A binder for this UPF0302 domain-containing protein from Staphylococcus faced a mixed surface, on which aromatic and aliphatic side chains lay among charged and amide groups. It had to cover the greasy parts without depriving the polar ones of partners.

Target sequence: MFEETLDYAKKSFIEYLLFRYPFKSRISVWILNYLKSDRDFLNHIHFVDQIVPGHPTLEMSISHSSQHAIRYTDNNVTLIDSNAIFNTILQNDCHVDIKIHFPNSKYRDQRLDHLLLYQLLNAHHDKGYLHDVYDIEISQSVKRYLIHYLKSQIDLTLMMNEKQQFQYFSKLLNTIQFKEYE

Starting 72-residue minibinder: SMDVEEVLKILLEVVKEGDVNEAKIILKFLRAMYPDTTKNPLFDELEEALDNEDMDDAEDIVKKILKEFFGD

Folding the sequences together gives this model.
Amino acid sequence: MFEETLDYAKKSFIEYLLFRYPFKSRISVWILNYLKSDRDFLNHIHFVDQIVPGHPTLEMSISHSSQHAIRYTDNNVTLIDSNAIFNTILQNDCHVDIKIHFPNSKYRDQRLDHLLLYQLLNAHHDKGYLHDVYDIEISQSVKRYLIHYLKSQIDLTLMMNEKQQFQYFSKLLNTIQFKEYE
Amino acid sequence: SMDVEEVLKILLEVVKEGDVNEAKIILKFLRAMYPDTTKNPLFDELEEALDNEDMDDAEDIVKKILKEFFGD
């Protein structure tokens, strides 16, 4: 199901975004080309469907979205000036979340949903990201795979005595099982 | 992946369009991605031209850079 490394998946997704969608600001295109150029940059970004309060977040809008063309938020500081945002990205080797605003708020991009799920399974163990699970559409066969995978990960975290990872994967498994209920 | 010549050709078109803000961003991109190439003093002259919003001078400087590095 996940044949590639997460950094390569993010690079492929950025290439897909640049091909598939026009952005409101061409500055978003330059930032994305910069971020995809280096594994270290790719390892420090995390795509989100839901903005996580308190996380440094770069928002980028697709053409015809009603949202700002580009916006960066960190700890109550908000930047909308393209040069200030790019300078922040260039100087920053710290984590940044990326939110893409599509023209229709109900629209789901399947490639993005796949990447969101991959990140939930393989990247950060931050409970704030778990809200993204509620809107991701998964097939019954994918759901069965995820339940099996998560049970194996939970067993591994018990063997490795990784309490925080155990709690994270247990909450993710429970969330996926409740999603079937709805 | 974009090489330096491709980025410089895009920069030339952005400068011809008169888009100072995007031209400044592309210069920052160039300095970040190609630090050895952008040590050439012509890039400092380009930055000064963009800071003064002298787009005719910026165009001439980008053409000079393309000629010096890629042989036209």
């Amino acid at each position: 199901m996940f044949e590639e490394t997460l950094d390569y998946a993010k690079k492929s997704f950025i290439e897909y975004l640049l091909f598939r969608y026009p952005f409101k600001s061409r500055i978003s295109v330059w930032i994305l080309n910069y971020l995809k150029s280096d594994r270290d940059f790719l390892n420090h970004i995390h795509f989100v469907d839901q903005i996580v309060p308190g996380h440094p977040t770069l928002e980028m809008s697709i053409s015809h979205s009603s949202q700002h063309a580009i916006r960066y938020t960190d700890n109550n500081v908000t930047l909308i000036d393209s040069n200030a945002i790019f300078n922040t990205i260039l100087q920053n080797d710290c984590h940044v979340d990326i939110k893409i605003h599509f023209p229709n708020s109900k629209y789901r991009d399947q490639r993005l949903d796949h990447l969101l799920l991959y990140q939930l399974l393989n990247a950060h163990h931050d409970k704030g990201y778990l809200h993204d699970v509620y809107d991701i559409e998964i097939s019954q066969s994918v759901k069965r795979y995820l339940i099996h995978y998560l049970k194996s990960q939970i067993d591994l975290t018990l063997m490795m005595n990784e309490k925080q990872q155990f709690q994270y994967f247990s909450k993710l498994l429970n969330t996926i099982q409740f999603k079937e209920y709805e | 992946s974009m090489d330096v010549e491709e980025v410089l050709k895009i920069l030339l078109e952005v400068v011809k369009e008169g888009d100072v803000n995007e031209a400044k961003i592309i210069l920052k991109f160039l300095r970040a991605m190609y630090p050895d190439t952008t040590k050439n003093p012509l890039f400092d002259e380009l930055e000064e031209a963009l800071d003064n919003e002298d787009m005719d001078d910026a165009e001439d400087i980008v053409k000079k850079i393309l000629k010096e590095f890629f042989g036209d």

All structures and binding outcomes here were computed, not measured. The binder's second helix initially lay against target I27, W30, Y34 and F86, with R26, N33, S37 and N83 around them. Each candidate was made from the current lead, the best design so far, and compared with it. Substitutions always refer to the binder.

The first candidate was V14A+K24A+I25A+A32V. Binder I25 had rested on target I27, W30, N83 and F86, while the other three only grazed the target. Put simply, the set was predicted to make the binder stick far less tightly. No reliable pose emerged. Lost packing at position 25 was a plausible cause, but could not be separated from the other changes.

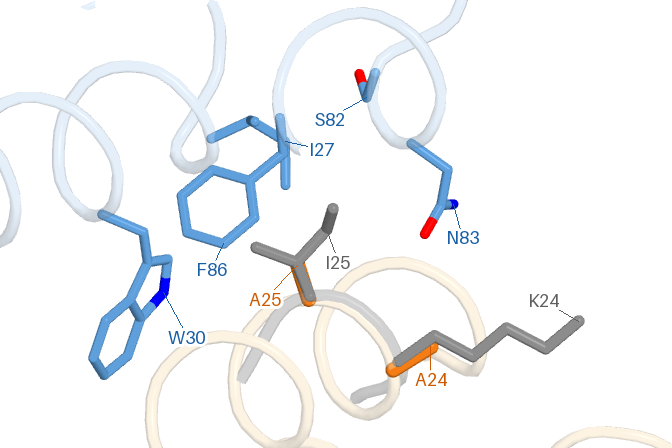
I25A and K24A on the earlier pose near target I27, W30, N83 and F86, with old side chains gray, new ones orange and target residues blue. These views use one predicted model apiece and draw its polar contacts as dashes; the description keeps to bonds found in a majority of the models.

D19Y replaced a loop aspartate that had brushed target R26. Predicted binding deteriorated sharply, leaving no dependable pose. So light a contact hardly explained this, although negative charge near the arginine may have mattered.

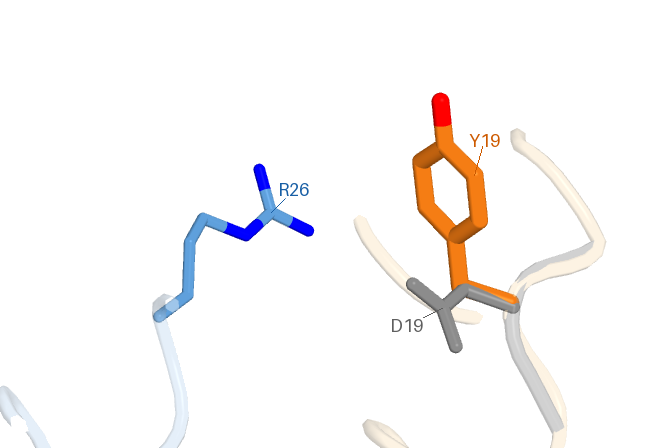
D19Y on the earlier pose, beside target R26.

E22T+I25E+K28Q+M33Y altered the second helix. Besides the I25 contacts, it involved E22, which formed a salt bridge with target R26 and a hydrogen bond with W30; K28, which lay on F86, N87 and L90; and M33, which met S37. The modelled complex appeared far less stable than the current lead and had no settled geometry. Removing a salt bridge and placing a carboxylate against hydrophobic residues were both suspects.

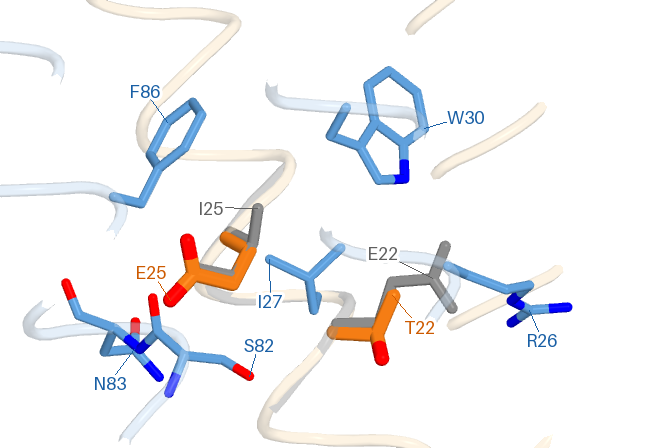
E22T and I25E on the earlier pose, near target R26, I27, W30 and F86.

F29Y added a hydroxyl to the ring that packed against target W30, N33, Y34 and F86. The prediction put this candidate ahead, and it became the current lead. Y29 kept the same neighbours. Tyrosine may have suited a partly polar aromatic patch, though no new hydrogen bond from it accounted for the gain.

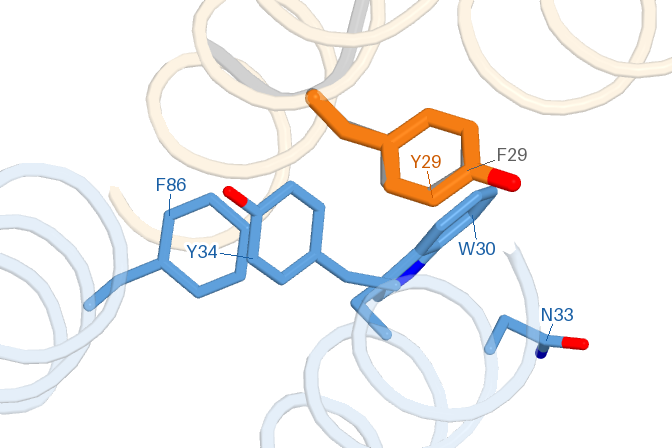
F29Y among target W30, N33, Y34 and F86.

I25W put an indole where isoleucine had fitted among target I27, W30, N83 and F86. The computed change in binding was a large decrease, with no credible pose. The space was probably too small for a double ring.

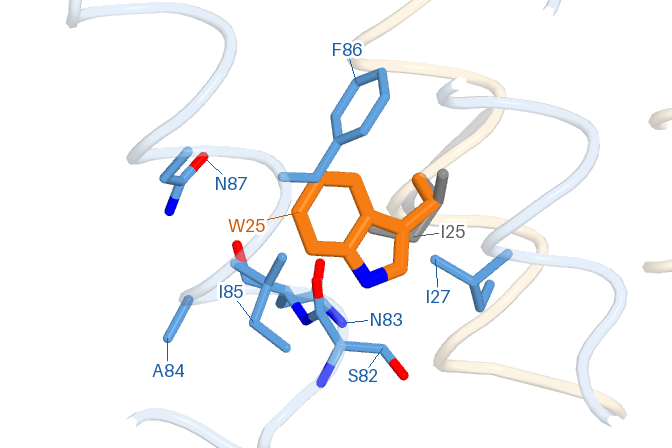
I25W on the earlier pose, near target I27, N83 and F86.

M33I exchanged the methionine touching target S37 for a branched residue. Versus the current lead, this variant was predicted to be much the weaker binder, and its placement was uncertain. Branching near the backbone may have fitted worse than a flexible chain.

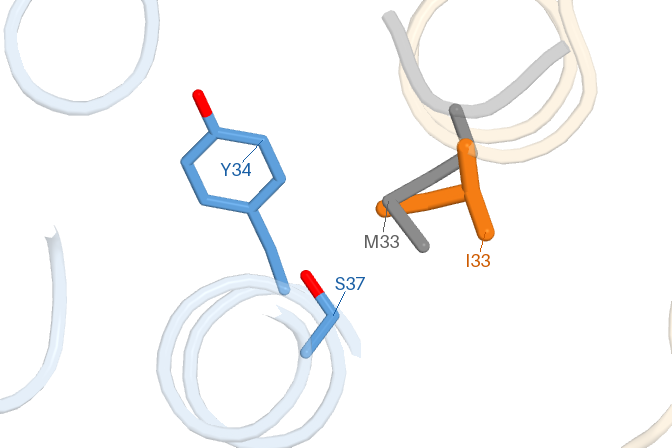
M33I beside target Y34 and S37.

Y29R replaced the ring lying against target W30, N33, Y34 and F86. In the model, this made the binder hold far less tightly, without a trustworthy pose. Arginine can stack on aromatic rings, but apparently could not stand in for phenylalanine or tyrosine here.

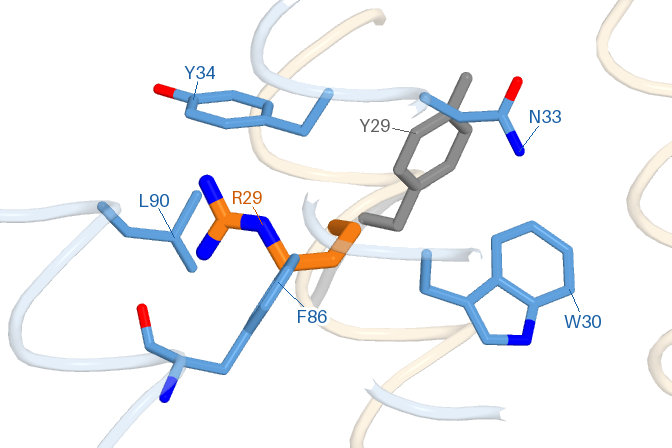
Y29R on the earlier pose, near target W30, N33, Y34 and F86.

M33H placed an imidazole at the contact with target S37. Computed binding fell steeply. The binder adopted a different pose, with H33 hydrogen-bonded to target D155 and packed against it and L158. As with isoleucine, a less pliable side chain may have disturbed the original fit, and new contacts elsewhere did not compensate.

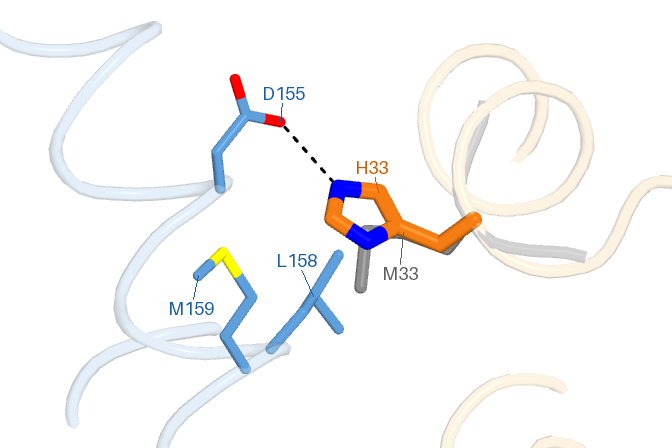
M33H near target D155, L158 and M159, with the old binder laid onto the new pose.

V14P+D19Q+N21F+E22L changed two acids, D19 and E22, that both formed salt bridges with target R26 in the current lead. V14 and N21 had only skimmed R26 and N83, respectively. The predicted complex appeared far less stable and lacked a clear pose. Losing both charges could have sufficed, but proline might also have disrupted the first helix.

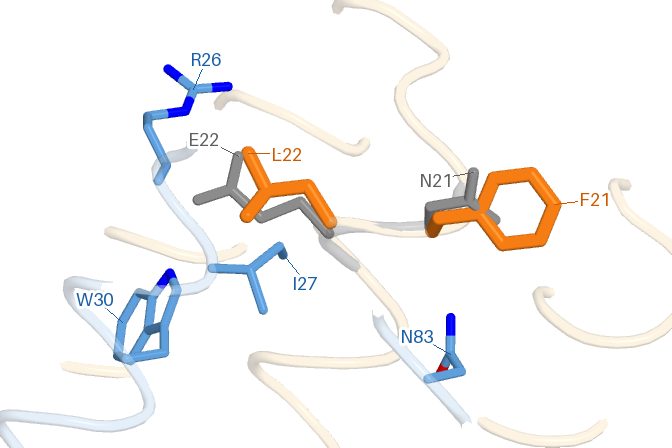
E22L and N21F on the earlier pose, near target R26, I27, W30 and N83.

E22D shortened the glutamate that paired with target R26, hydrogen-bonded to W30 and touched I27. If tested, it would be expected to fall far behind the current lead. No firm pose was found. Since the charge was preserved, the carboxylate's reach probably mattered.

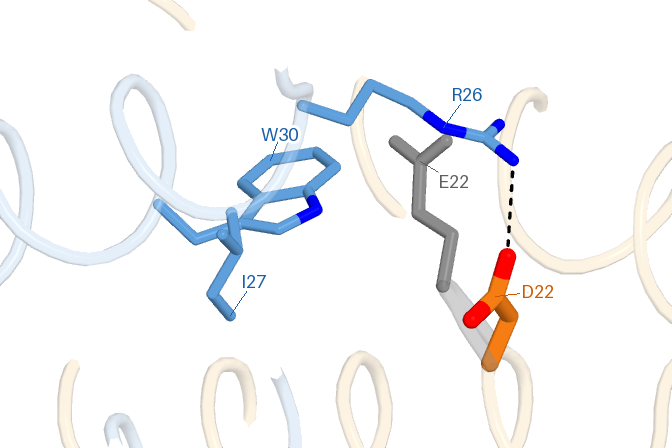
E22D beside target R26, I27 and W30.

In V7I+V14M+K24N+K28E, V7 had rested on target W30, and V14 and K24 had been marginal contacts. K28 by then hydrogen-bonded to N83 as well as lying on F86, N87 and L90. Modelled binding showed a large decrease, with the pose unresolved. Charge reversal at position 28 was one possible cause among several.

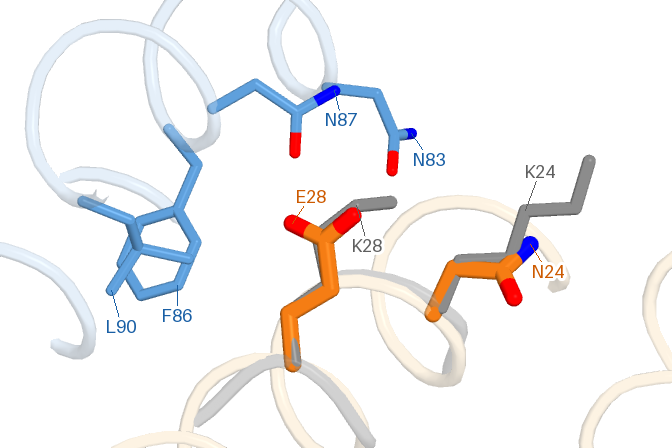
K28E and K24N on the earlier pose, near target N83, F86, N87 and L90.

V7T+I10L+E22D+I25G changed four residues that all touched target W30. This variant was predicted to be a far weaker binder than the current lead, again without a convincing pose. E22D had already been damaging alone, and glycine probably left a cavity and loosened the helix.

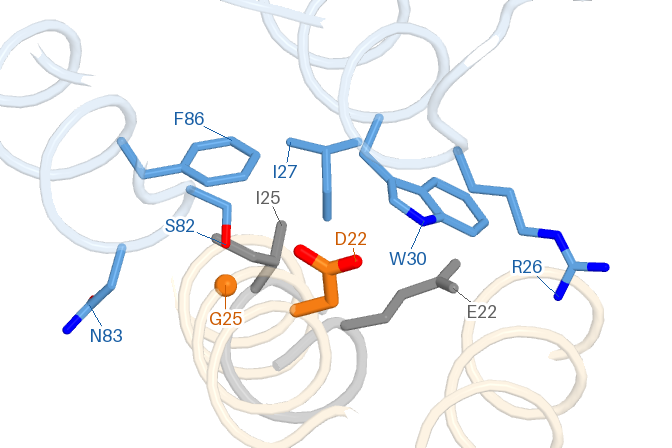
E22D and I25G near target R26, I27, W30 and F86.

I25V trimmed one carbon from the side chain contacting target I27, W30, N83 and F86. The binder was predicted to stick more tightly, and the substitution was carried forward. V25 retained those partners and added S82, while binder K24 now packed against N83. The smaller branched residue may have let the helix sit closer, consistent with the poor showing of tryptophan.

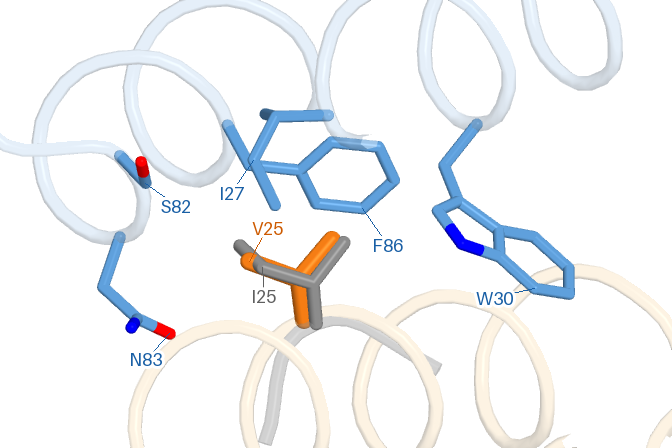
I25V among target I27, W30, S82, N83 and F86.

In V15A+N21D+L27V+D51N, only N21 had made steady contact, through a backbone hydrogen bond with target N83. Predicted binding improved, and all four substitutions entered the current lead. D21 kept that bond but sat near the like charge of target D81, and the other three still made no lasting contact. The contacts did not explain the gain, and no single substitution could be credited.

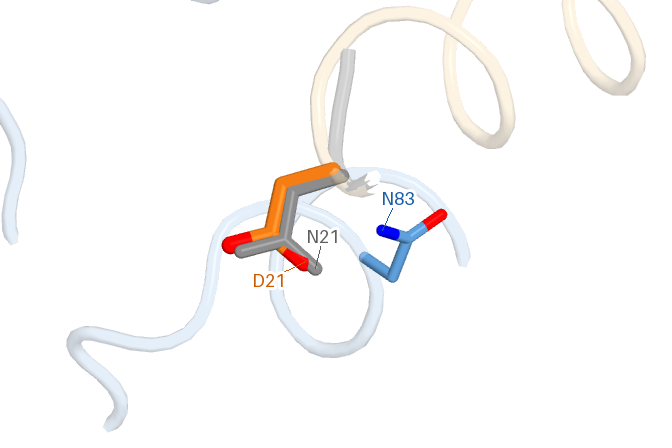
N21D beside target N83.

K28M removed the charge from a side chain that hydrogen-bonded to target N83 and lay along F86, N87 and L90. The modelled complex appeared about as stable as the current lead, which was retained. M28 packed on N83, F86 and L90, but the hydrogen bonds from positions 28 and 21 to N83 were gone. Hydrophobic packing perhaps offset their loss.

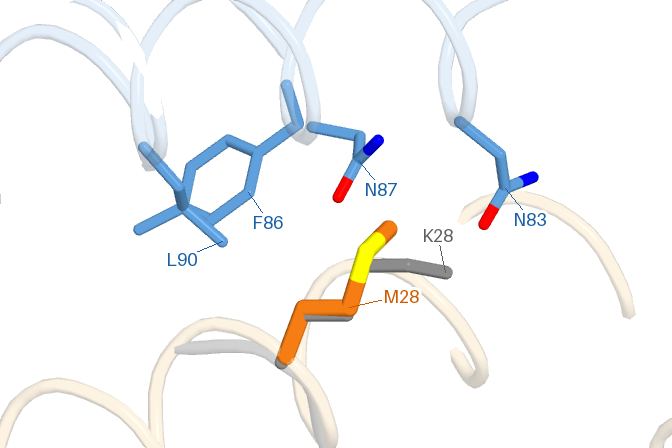
K28M near target N83, F86, N87 and L90.

E22M put a neutral chain of similar length in place of the glutamate engaging target R26, I27 and W30. The calculation placed it far behind the current lead, with no assured pose. Taken with E22D, this suggested that both charge and length were needed.

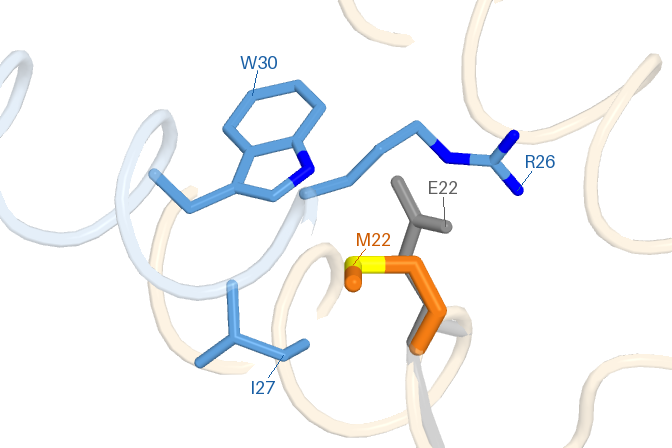
E22M on the earlier pose, near target R26, I27 and W30.

K28T shortened the residue spanning target N83, F86, N87 and L90. The predicted effect on binding was a large decrease. T28 still hydrogen-bonded to N83 and touched F86, but no longer reached N87 or L90. Binder M2 also lost target N33, and D21 lost its backbone bond to N83. Since methionine had been tolerated, a long chain reaching L90 seemed more important than hydrogen bonding.

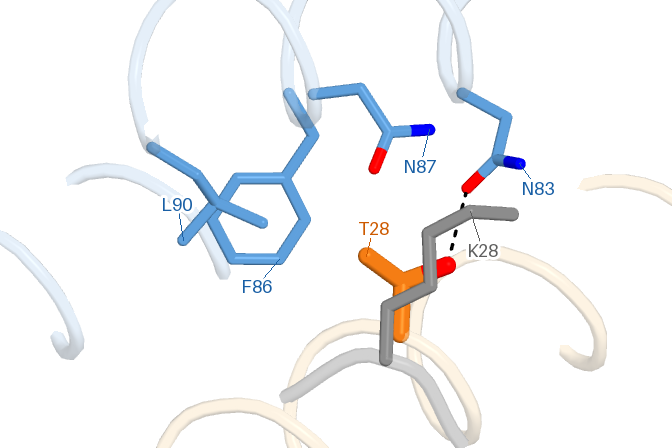
K28T near target N83, F86, N87 and L90.

The best design combined F29Y, I25V and V15A+N21D+L27V+D51N. It had a confidently modelled interface and was predicted to bind far better than the start.

Final sequence: SMDVEEVLKILLEVAKEGDVDEAKVIVKYLRAMYPDTTKNPLFDELEEALNNEDMDDAEDIVKKILKEFFGD

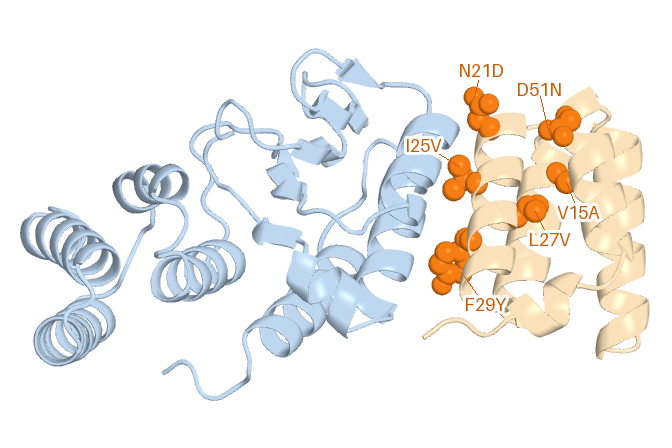
The final complex, with the target pale blue, the binder pale orange and side chains differing from the start as orange spheres.

The predictions favored an interface built around target W30 and F86 and carried by the binder's second helix, with M2, V7 and I10 also covering W30. Position 22 called for glutamate, able to reach both R26 and W30, with E17 and D19 supplying further acids near R26. Position 25 suited a small branched hydrophobe, preferably valine, and position 29 an aromatic ring, preferably tyrosine. Position 28 needed a long chain, lysine or methionine, across F86 and L90, and position 33 did best with methionine. The models disfavored shortening or neutralizing E22, tyrosine at 19, bulk at 25, threonine at 28, arginine at 29, and isoleucine or histidine at 33.